A tryptophan sits in a loop of the Bax protein from Gammaproteobacteria, two positions from a phenylalanine. These rings and the surrounding loops formed the site for a nanobody design. Nothing was tested at the bench: all structures and effects on binding were predicted by a model.

Target sequence: MWPSAPAFSDFEAGPERKHAFISYIQPLVDQTNAEILEDRRRLVDIYEHKDDLGLMERHFLSGLVDYYDLADFDETNDTHWQTLLQRVDQIPPSLAIAQAAKESGWGTSRFAREGNNYFGQWCFEPGCGLVPRDRKSGKAHEVADFSSPAESVEAYIANLNRHPAYETLRTIRASASTRGTPATGSALAAGLERYSSRGEQYVREIQAMIRNNDLERFDQDDNR

Starting nanobody: QVQLQESGGGLVQAGGSLRLSCAVSGSDSIWVAVGWYRQAPGKQREFVASITYDGSTNYRDSVKGRFTISRDNAKNTVYLQMNSLKPEDTAVYYCNAIVSHSVLDPDDGSYWGQGTQVTVSS

Predicted complex (target, then binder):
Amino acid sequence: MWPSAPAFSDFEAGPERKHAFISYIQPLVDQTNAEILEDRRRLVDIYEHKDDLGLMERHFLSGLVDYYDLADFDETNDTHWQTLLQRVDQIPPSLAIAQAAKESGWGTSRFAREGNNYFGQWCFEPGCGLVPRDRKSGKAHEVADFSSPAESVEAYIANLNRHPAYETLRTIRASASTRGTPATGSALAAGLERYSSRGEQYVREIQAMIRNNDLERFDQDDNR
Amino acid sequence: QVQLQESGGGLVQAGGSLRLSCAVSGSDSIWVAVGWYRQAPGKQREFVASITYDGSTNYRDSVKGRFTISRDNAKNTVYLQMNSLKPEDTAVYYCNAIVSHSVLDPDDGSYWGQGTQVTVSS
């Protein structure tokens, strides 16, 4: 069980609150990334021997295909394998921390405090989450309520790795891997244009968050 | 620039079926989730069903087992199959799409259709 979040509003706004927030969120991101990178390692091995898979390997592959939403996966189609390999990869901690900070106001938002939702994910069933305090007339959706901050991180990363809006993000990440260069949060942020209706402005704001807080220092410990 | 068009409403006898469609146009706008809502005369708009882009569904208790929400991502369309219709299902049915993941967006990234009338006669 991961420790409960501190009350971030109890820290003075500025460096002290930012440090507390980063120190709390970073390990949650690292844990989720570690699980994904283990799955990726197994997937790479399976891909290298794809013409001679055993029963356990086929079961593992089927689970990944289902989880990463590739219902039409065809083992004889190398493009399908490359799509799966592009989806099963980590999100740089700098990007995750920056978006969590932006969307949750450094952990001080009501949705983070009451619903463990650091990334602003929606849900659509009445009573599924928290109603925004200043919700405009006619809105029909709520902010999702997670049982823990770790679940909110897991859901955020799964979303970036599965949703077609982030195909560009995944392509940038895969290109960096092919060149043997680190996939940085600032580089991947360019693939977030559809995360917000503000488009490129949102991308620039995330990149500024990463730069102004030197968040890419956390990307250097990637043991891929 | 996202537009939603509902269709498939009409008049049906109790016990009958209808299939509603919500076509999402402006298709570079990949939706996050689509919900169906309904509003009967003199009543508040109420949730009916929702589906996320990855296929997760939720239903109002009173329609579970009778209504099925589904998607065809190739056509960018969400369907509501309504079976065993009852007079109390009579309402204008609206679809709503969320196309953004940020809760801090000024517009919440959400769009409504114009509605389609469903009338169930006894």

Residues are numbered sequentially along each chain, without an antibody scheme. The nanobody's third binding loop, CDR3, lay against the target's Trp122, Phe124 and Tyr195. Each variant was built on the current lead, initially the starting design, and compared with it.

## Positions 53, 59 and 110

The first variant changed tyrosine 53 to proline, tyrosine 59 to serine and serine 110 to alanine. Only Tyr53 had steady target contacts, with His163 and Pro164. The calculation disfavored the variant and could not place it reliably. Proline may have distorted CDR2, but its effect was not isolated.

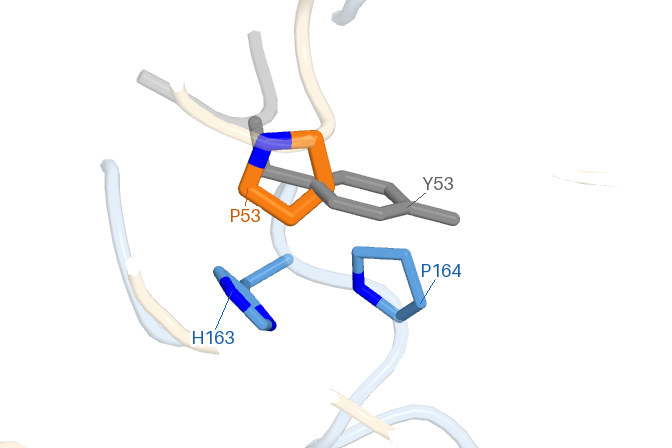
Tyrosine 53 (gray) to proline (orange), with target His163 and Pro164 (blue). These views use one predicted model apiece and draw its polar contacts as dashes; the text follows the consensus of the predictions, so the two can differ.

## Position 98

Isoleucine 98 to valine shortened a side chain resting on target Phe124 and His141. This was favored and became the current lead. Valine kept both contacts, and binder Val103 reached target Phe111, so less bulk may have let CDR3 settle better.

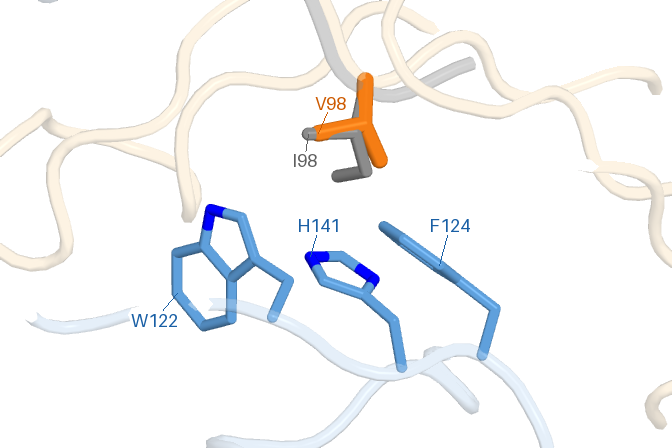
Isoleucine 98 to valine, with target Trp122, Phe124 and His141.

## Positions 33, 98 and 110

Next came alanine 33 to glycine, valine 98 to isoleucine and serine 110 to alanine. Ala33 and Val98 had touched target Phe124; Val98 also met His141, which Ser110 only grazed. The combination was disfavored. Although Ile98 added target Trp122, Gly33 nearly lost Phe124, and the larger residue at 98 had already fared worse alone.

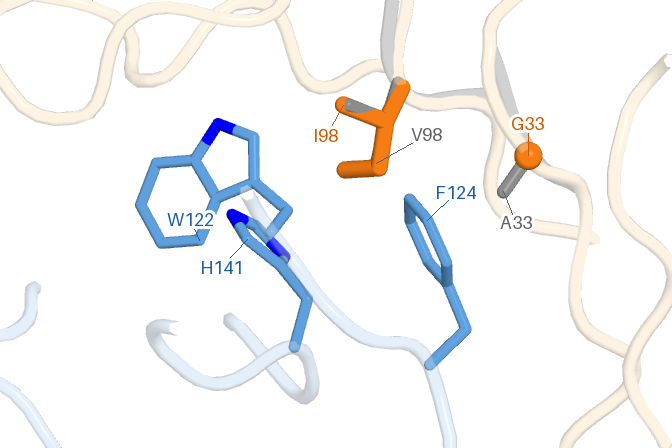
Valine 98 to isoleucine and alanine 33 to glycine, with target Trp122, Phe124 and His141.

## Position 108

Aspartate 108 to alanine replaced a residue that lay on target Trp122 and hydrogen-bonded to His141 through its backbone. The calculation was indifferent, and the lead stayed. Alanine touched both partners, suggesting that the charge was dispensable.

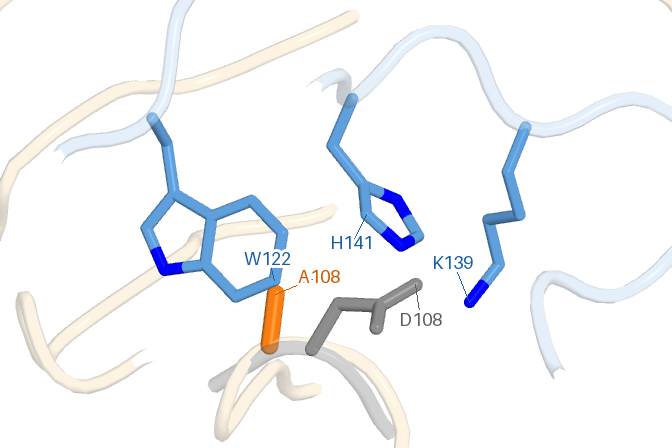
Aspartate 108 to alanine, with target Trp122, Lys139 and His141.

## Positions 100, 101 and 105

This variant combined serine 100 to glutamine, histidine 101 to leucine and aspartate 105 to glutamine. Between them, the old residues hydrogen-bonded to target Trp122, Asn159, Tyr166 and the stretch from Tyr195 to Ser197. It was strongly disfavored, with no dependable binding geometry. Disrupting that network was a plausible cause, though no single substitution could be blamed.

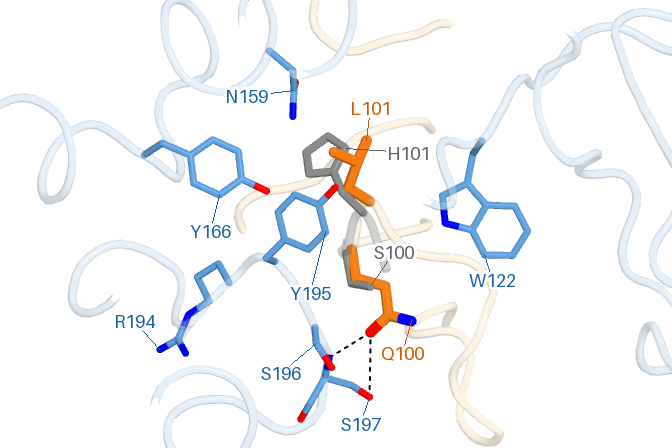
Histidine 101 to leucine and serine 100 to glutamine, with target Trp122, Asn159, Tyr166 and Tyr195.

## Positions 50, 58 and 101

Serine 50 to valine came with asparagine 58 to proline and histidine 101 to alanine. On the target, Ser50 had bonded to the Phe124 backbone, Asn58 had touched Glu125, and His101 had met Asn159, His163, Tyr166 and Tyr195. The calculation favored the set, and all three were carried forward.

Val50 lay against Phe124, and Pro58 stayed on Glu125. Ala101 gave up histidine's side-chain hydrogen bonds, but its backbone bonded to target Tyr195 and Trp122. Nonpolar packing around Phe124 may have helped, although the credit could not be divided.

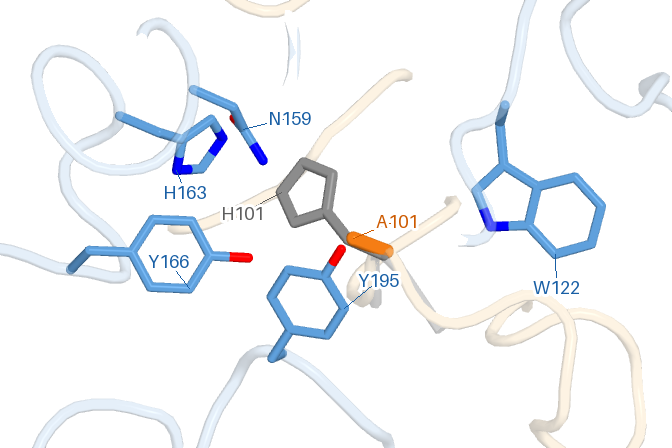
Histidine 101 to alanine, with target Trp122, Asn159, His163, Tyr166 and Tyr195.

## Positions 53, 98 and 108

The substitutions were tyrosine 53 to histidine, valine 98 to threonine and aspartate 108 to tyrosine. Tyr53 had touched target His163 and Pro164, Val98 had touched Phe124 and His141, and Asp108 had formed salt bridges with Arg135 and Lys139. The result was about even, leaving the lead unchanged. His53 and Thr98 kept their partners, while Tyr108 traded the salt bridges for contact with target Pro132 and a hydrogen bond to Asp134, perhaps a fair exchange.

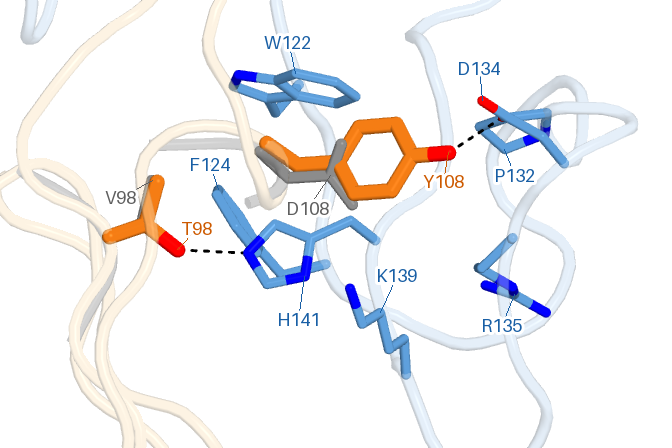
Aspartate 108 to tyrosine and valine 98 to threonine, with target Phe124, Pro132, Asp134 and His141.

## Position 100

Serine 100 to aspartate altered a residue that touched target Ser196 and bonded to Trp122 through its backbone. The calculation strongly disfavored it. Aspartate bonded to the target's Ser197 backbone, but CDR3 lost backbone hydrogen bonds to Trp122 and Glu103. The larger, charged group probably pulled the loop out of position.

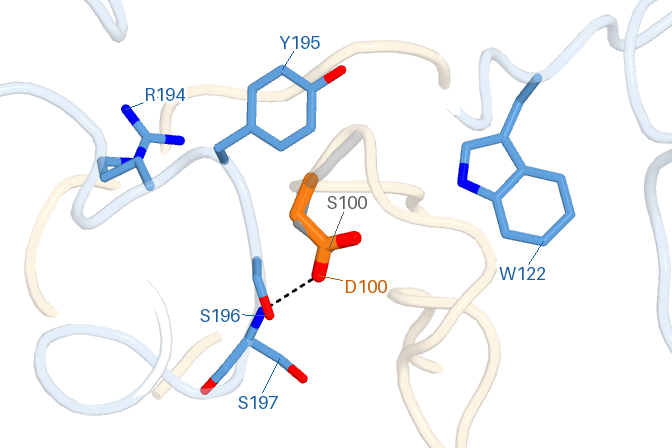
Serine 100 to aspartate, with target Trp122, Ser196 and Ser197.

## Position 102

Serine 102 to lysine replaced a residue that hydrogen-bonded to target Glu103 and lay against Tyr195 and Ser196. It was heavily disfavored. Lysine formed a salt bridge with Glu103 but approached the target's positive Arg198, and binder Val103 lost its backbone bond to Glu103. Repulsion and crowding likely outweighed the new pairing.

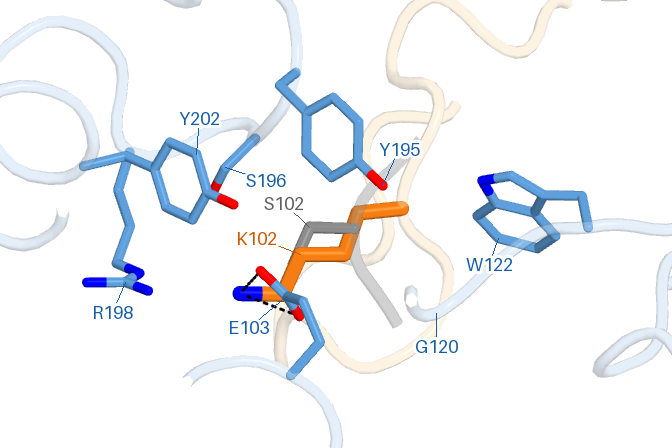
Serine 102 to lysine, with target Glu103, Tyr195 and Arg198.

## Positions 50, 101 and 104

Valine 50 to serine, alanine 101 to methionine and leucine 104 to glutamate came together. Their target partners had been Phe124 for Val50, Trp122 and Tyr195 for Ala101, and Lys102 and Glu103 for Leu104. The calculation disfavored the variant. Met101 added target Gln121, and Glu104 paired with Lys102 and Arg198 but sat near Glu205. That repulsion, or Ser50 exchanging packing for a hydrogen bond, could have been the cost.

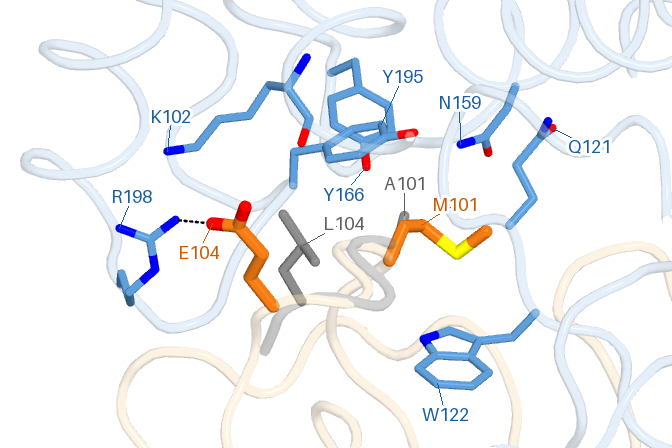
Alanine 101 to methionine and leucine 104 to glutamate, with target Lys102, Gln121 and Arg198.

## Positions 33, 100 and 101

Alanine 33 to tryptophan, serine 100 to histidine and alanine 101 to methionine enlarged residues lying on target Phe124, Ser196 and Tyr195, respectively. This was disfavored by a wide margin. Each new side chain reached additional target residues, but binder Val32 and Val98 lost Phe124, and the backbone bonds from 100 and 101 to Trp122 disappeared. The added bulk probably displaced its neighbors.

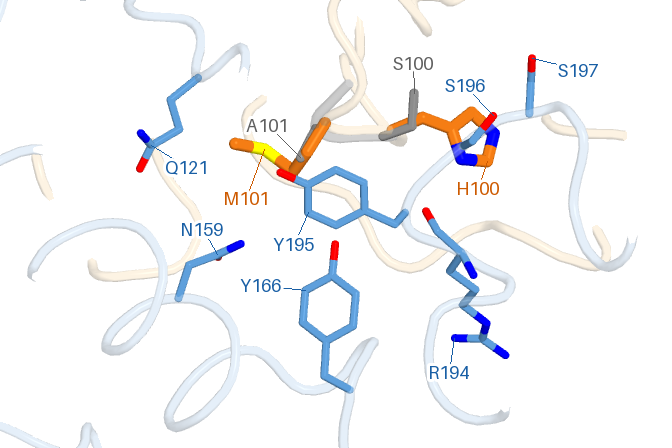
Alanine 101 to methionine and serine 100 to histidine, with target Gln121, Arg194, Tyr195 and Ser196.

## Position 103

Valine 103 to isoleucine extended a side chain nestled against target Gly120, Trp122 and Val143. The calculation had no clear preference, so the lead kept valine. Isoleucine reached target Phe111 but lost backbone bonds to Glu103 and Gly120, changes that may have canceled out.

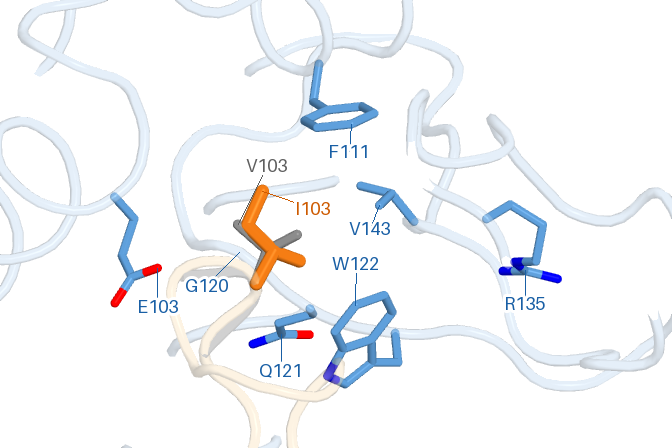
Valine 103 to isoleucine, with target Phe111, Gly120, Trp122 and Val143.

## Positions 58, 101 and 108

Proline 58 to asparagine and alanine 101 to histidine accompanied aspartate 108 to glutamate. Pro58 had touched target Glu125, Ala101 had bonded to Trp122 and Tyr195, and Asp108 had paired with Arg135 and Lys139. Neither favored nor disfavored, the variant was not kept. His101 regained its bonds to target Asn159 and Tyr166, while Glu108 lacked the salt bridges. Tolerance of both reversions hinted that Val50 mattered in the earlier gain, without isolating it.

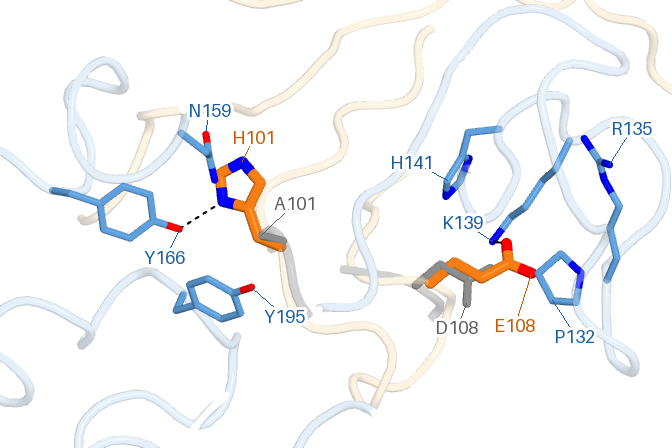
Alanine 101 to histidine and aspartate 108 to glutamate, with target Arg135, Lys139, Asn159 and Tyr166.

## Position 52

Threonine 52 to serine removed a methyl group from a residue touching target Phe124. The prediction hardly moved, and the lead stood. Serine only brushed the ring, suggesting that this contact contributed little.

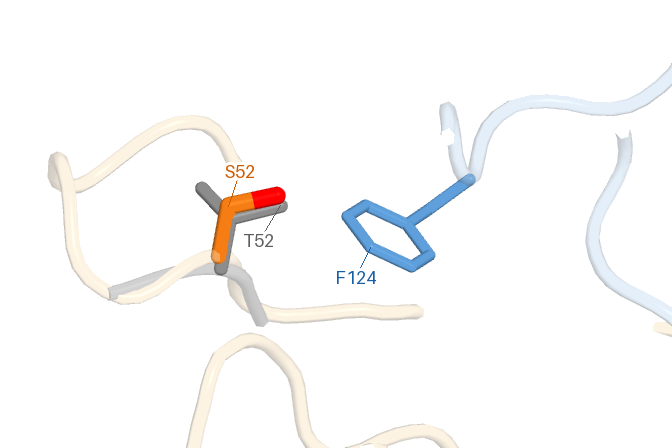
Threonine 52 to serine, with target Phe124.

## Position 103 again

Valine 103 to alanine trimmed the side chain facing target Gly120, Trp122 and Val143. It was favored by the calculation and became the current lead. Alanine kept all three contacts and the backbone bond to Gly120. A few CDR3 contacts lapsed, but in the binder's framework Arg45 gained hydrogen bonds to the target's Lys139 backbone, and Tyr37 met that same lysine. The smaller residue may have let the whole nanobody reseat.

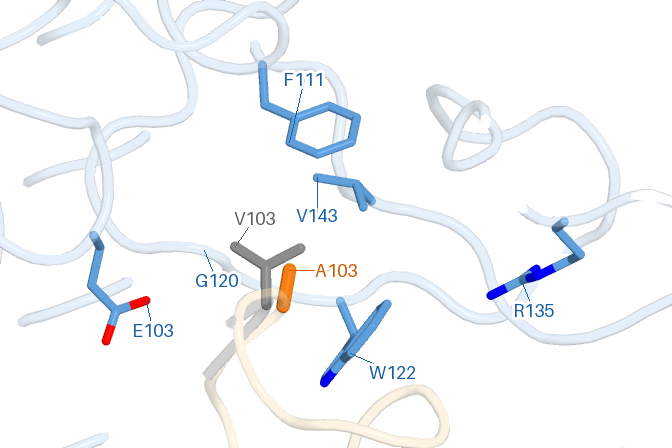
Valine 103 to alanine, with target Gly120, Trp122 and Val143.

## What this target wants

That variant was the best overall, strongly favored over the start and with a confidently predicted interface. It carried serine 50 to valine, asparagine 58 to proline, isoleucine 98 to valine, histidine 101 to alanine and valine 103 to alanine.

Final nanobody: QVQLQESGGGLVQAGGSLRLSCAVSGSDSIWVAVGWYRQAPGKQREFVAVITYDGSTPYRDSVKGRFTISRDNAKNTVYLQMNSLKPEDTAVYYCNAVVSASALDPDDGSYWGQGTQVTVSS

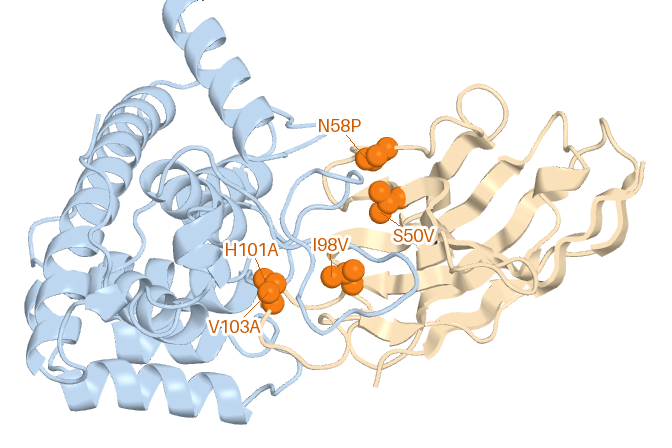
The final complex, with the target pale blue, the binder pale orange and the substituted side chains as orange spheres.

The predictions favored compact, mostly nonpolar side chains around target Phe124, supplied by binder Val32, Ala33, Val50 and Val98. They also favored small residues at binder positions 100 to 103, whose backbone bonded to target Trp122, Tyr195 and Gly120. Serine suited 100 and 102, alanine did best at 103, and 101 appeared to accept alanine or histidine. Binder Asp105 held target Ser196 and Ser197, though it was never varied alone, while positions 52 and 108 were forgiving.

The clearest things to avoid were aspartate at 100 and lysine at 102, and every variant that enlarged position 100 was strongly disfavored. At this site, an extra salt bridge or broader contact did not improve predicted binding when it came at the expense of CDR3's backbone fit.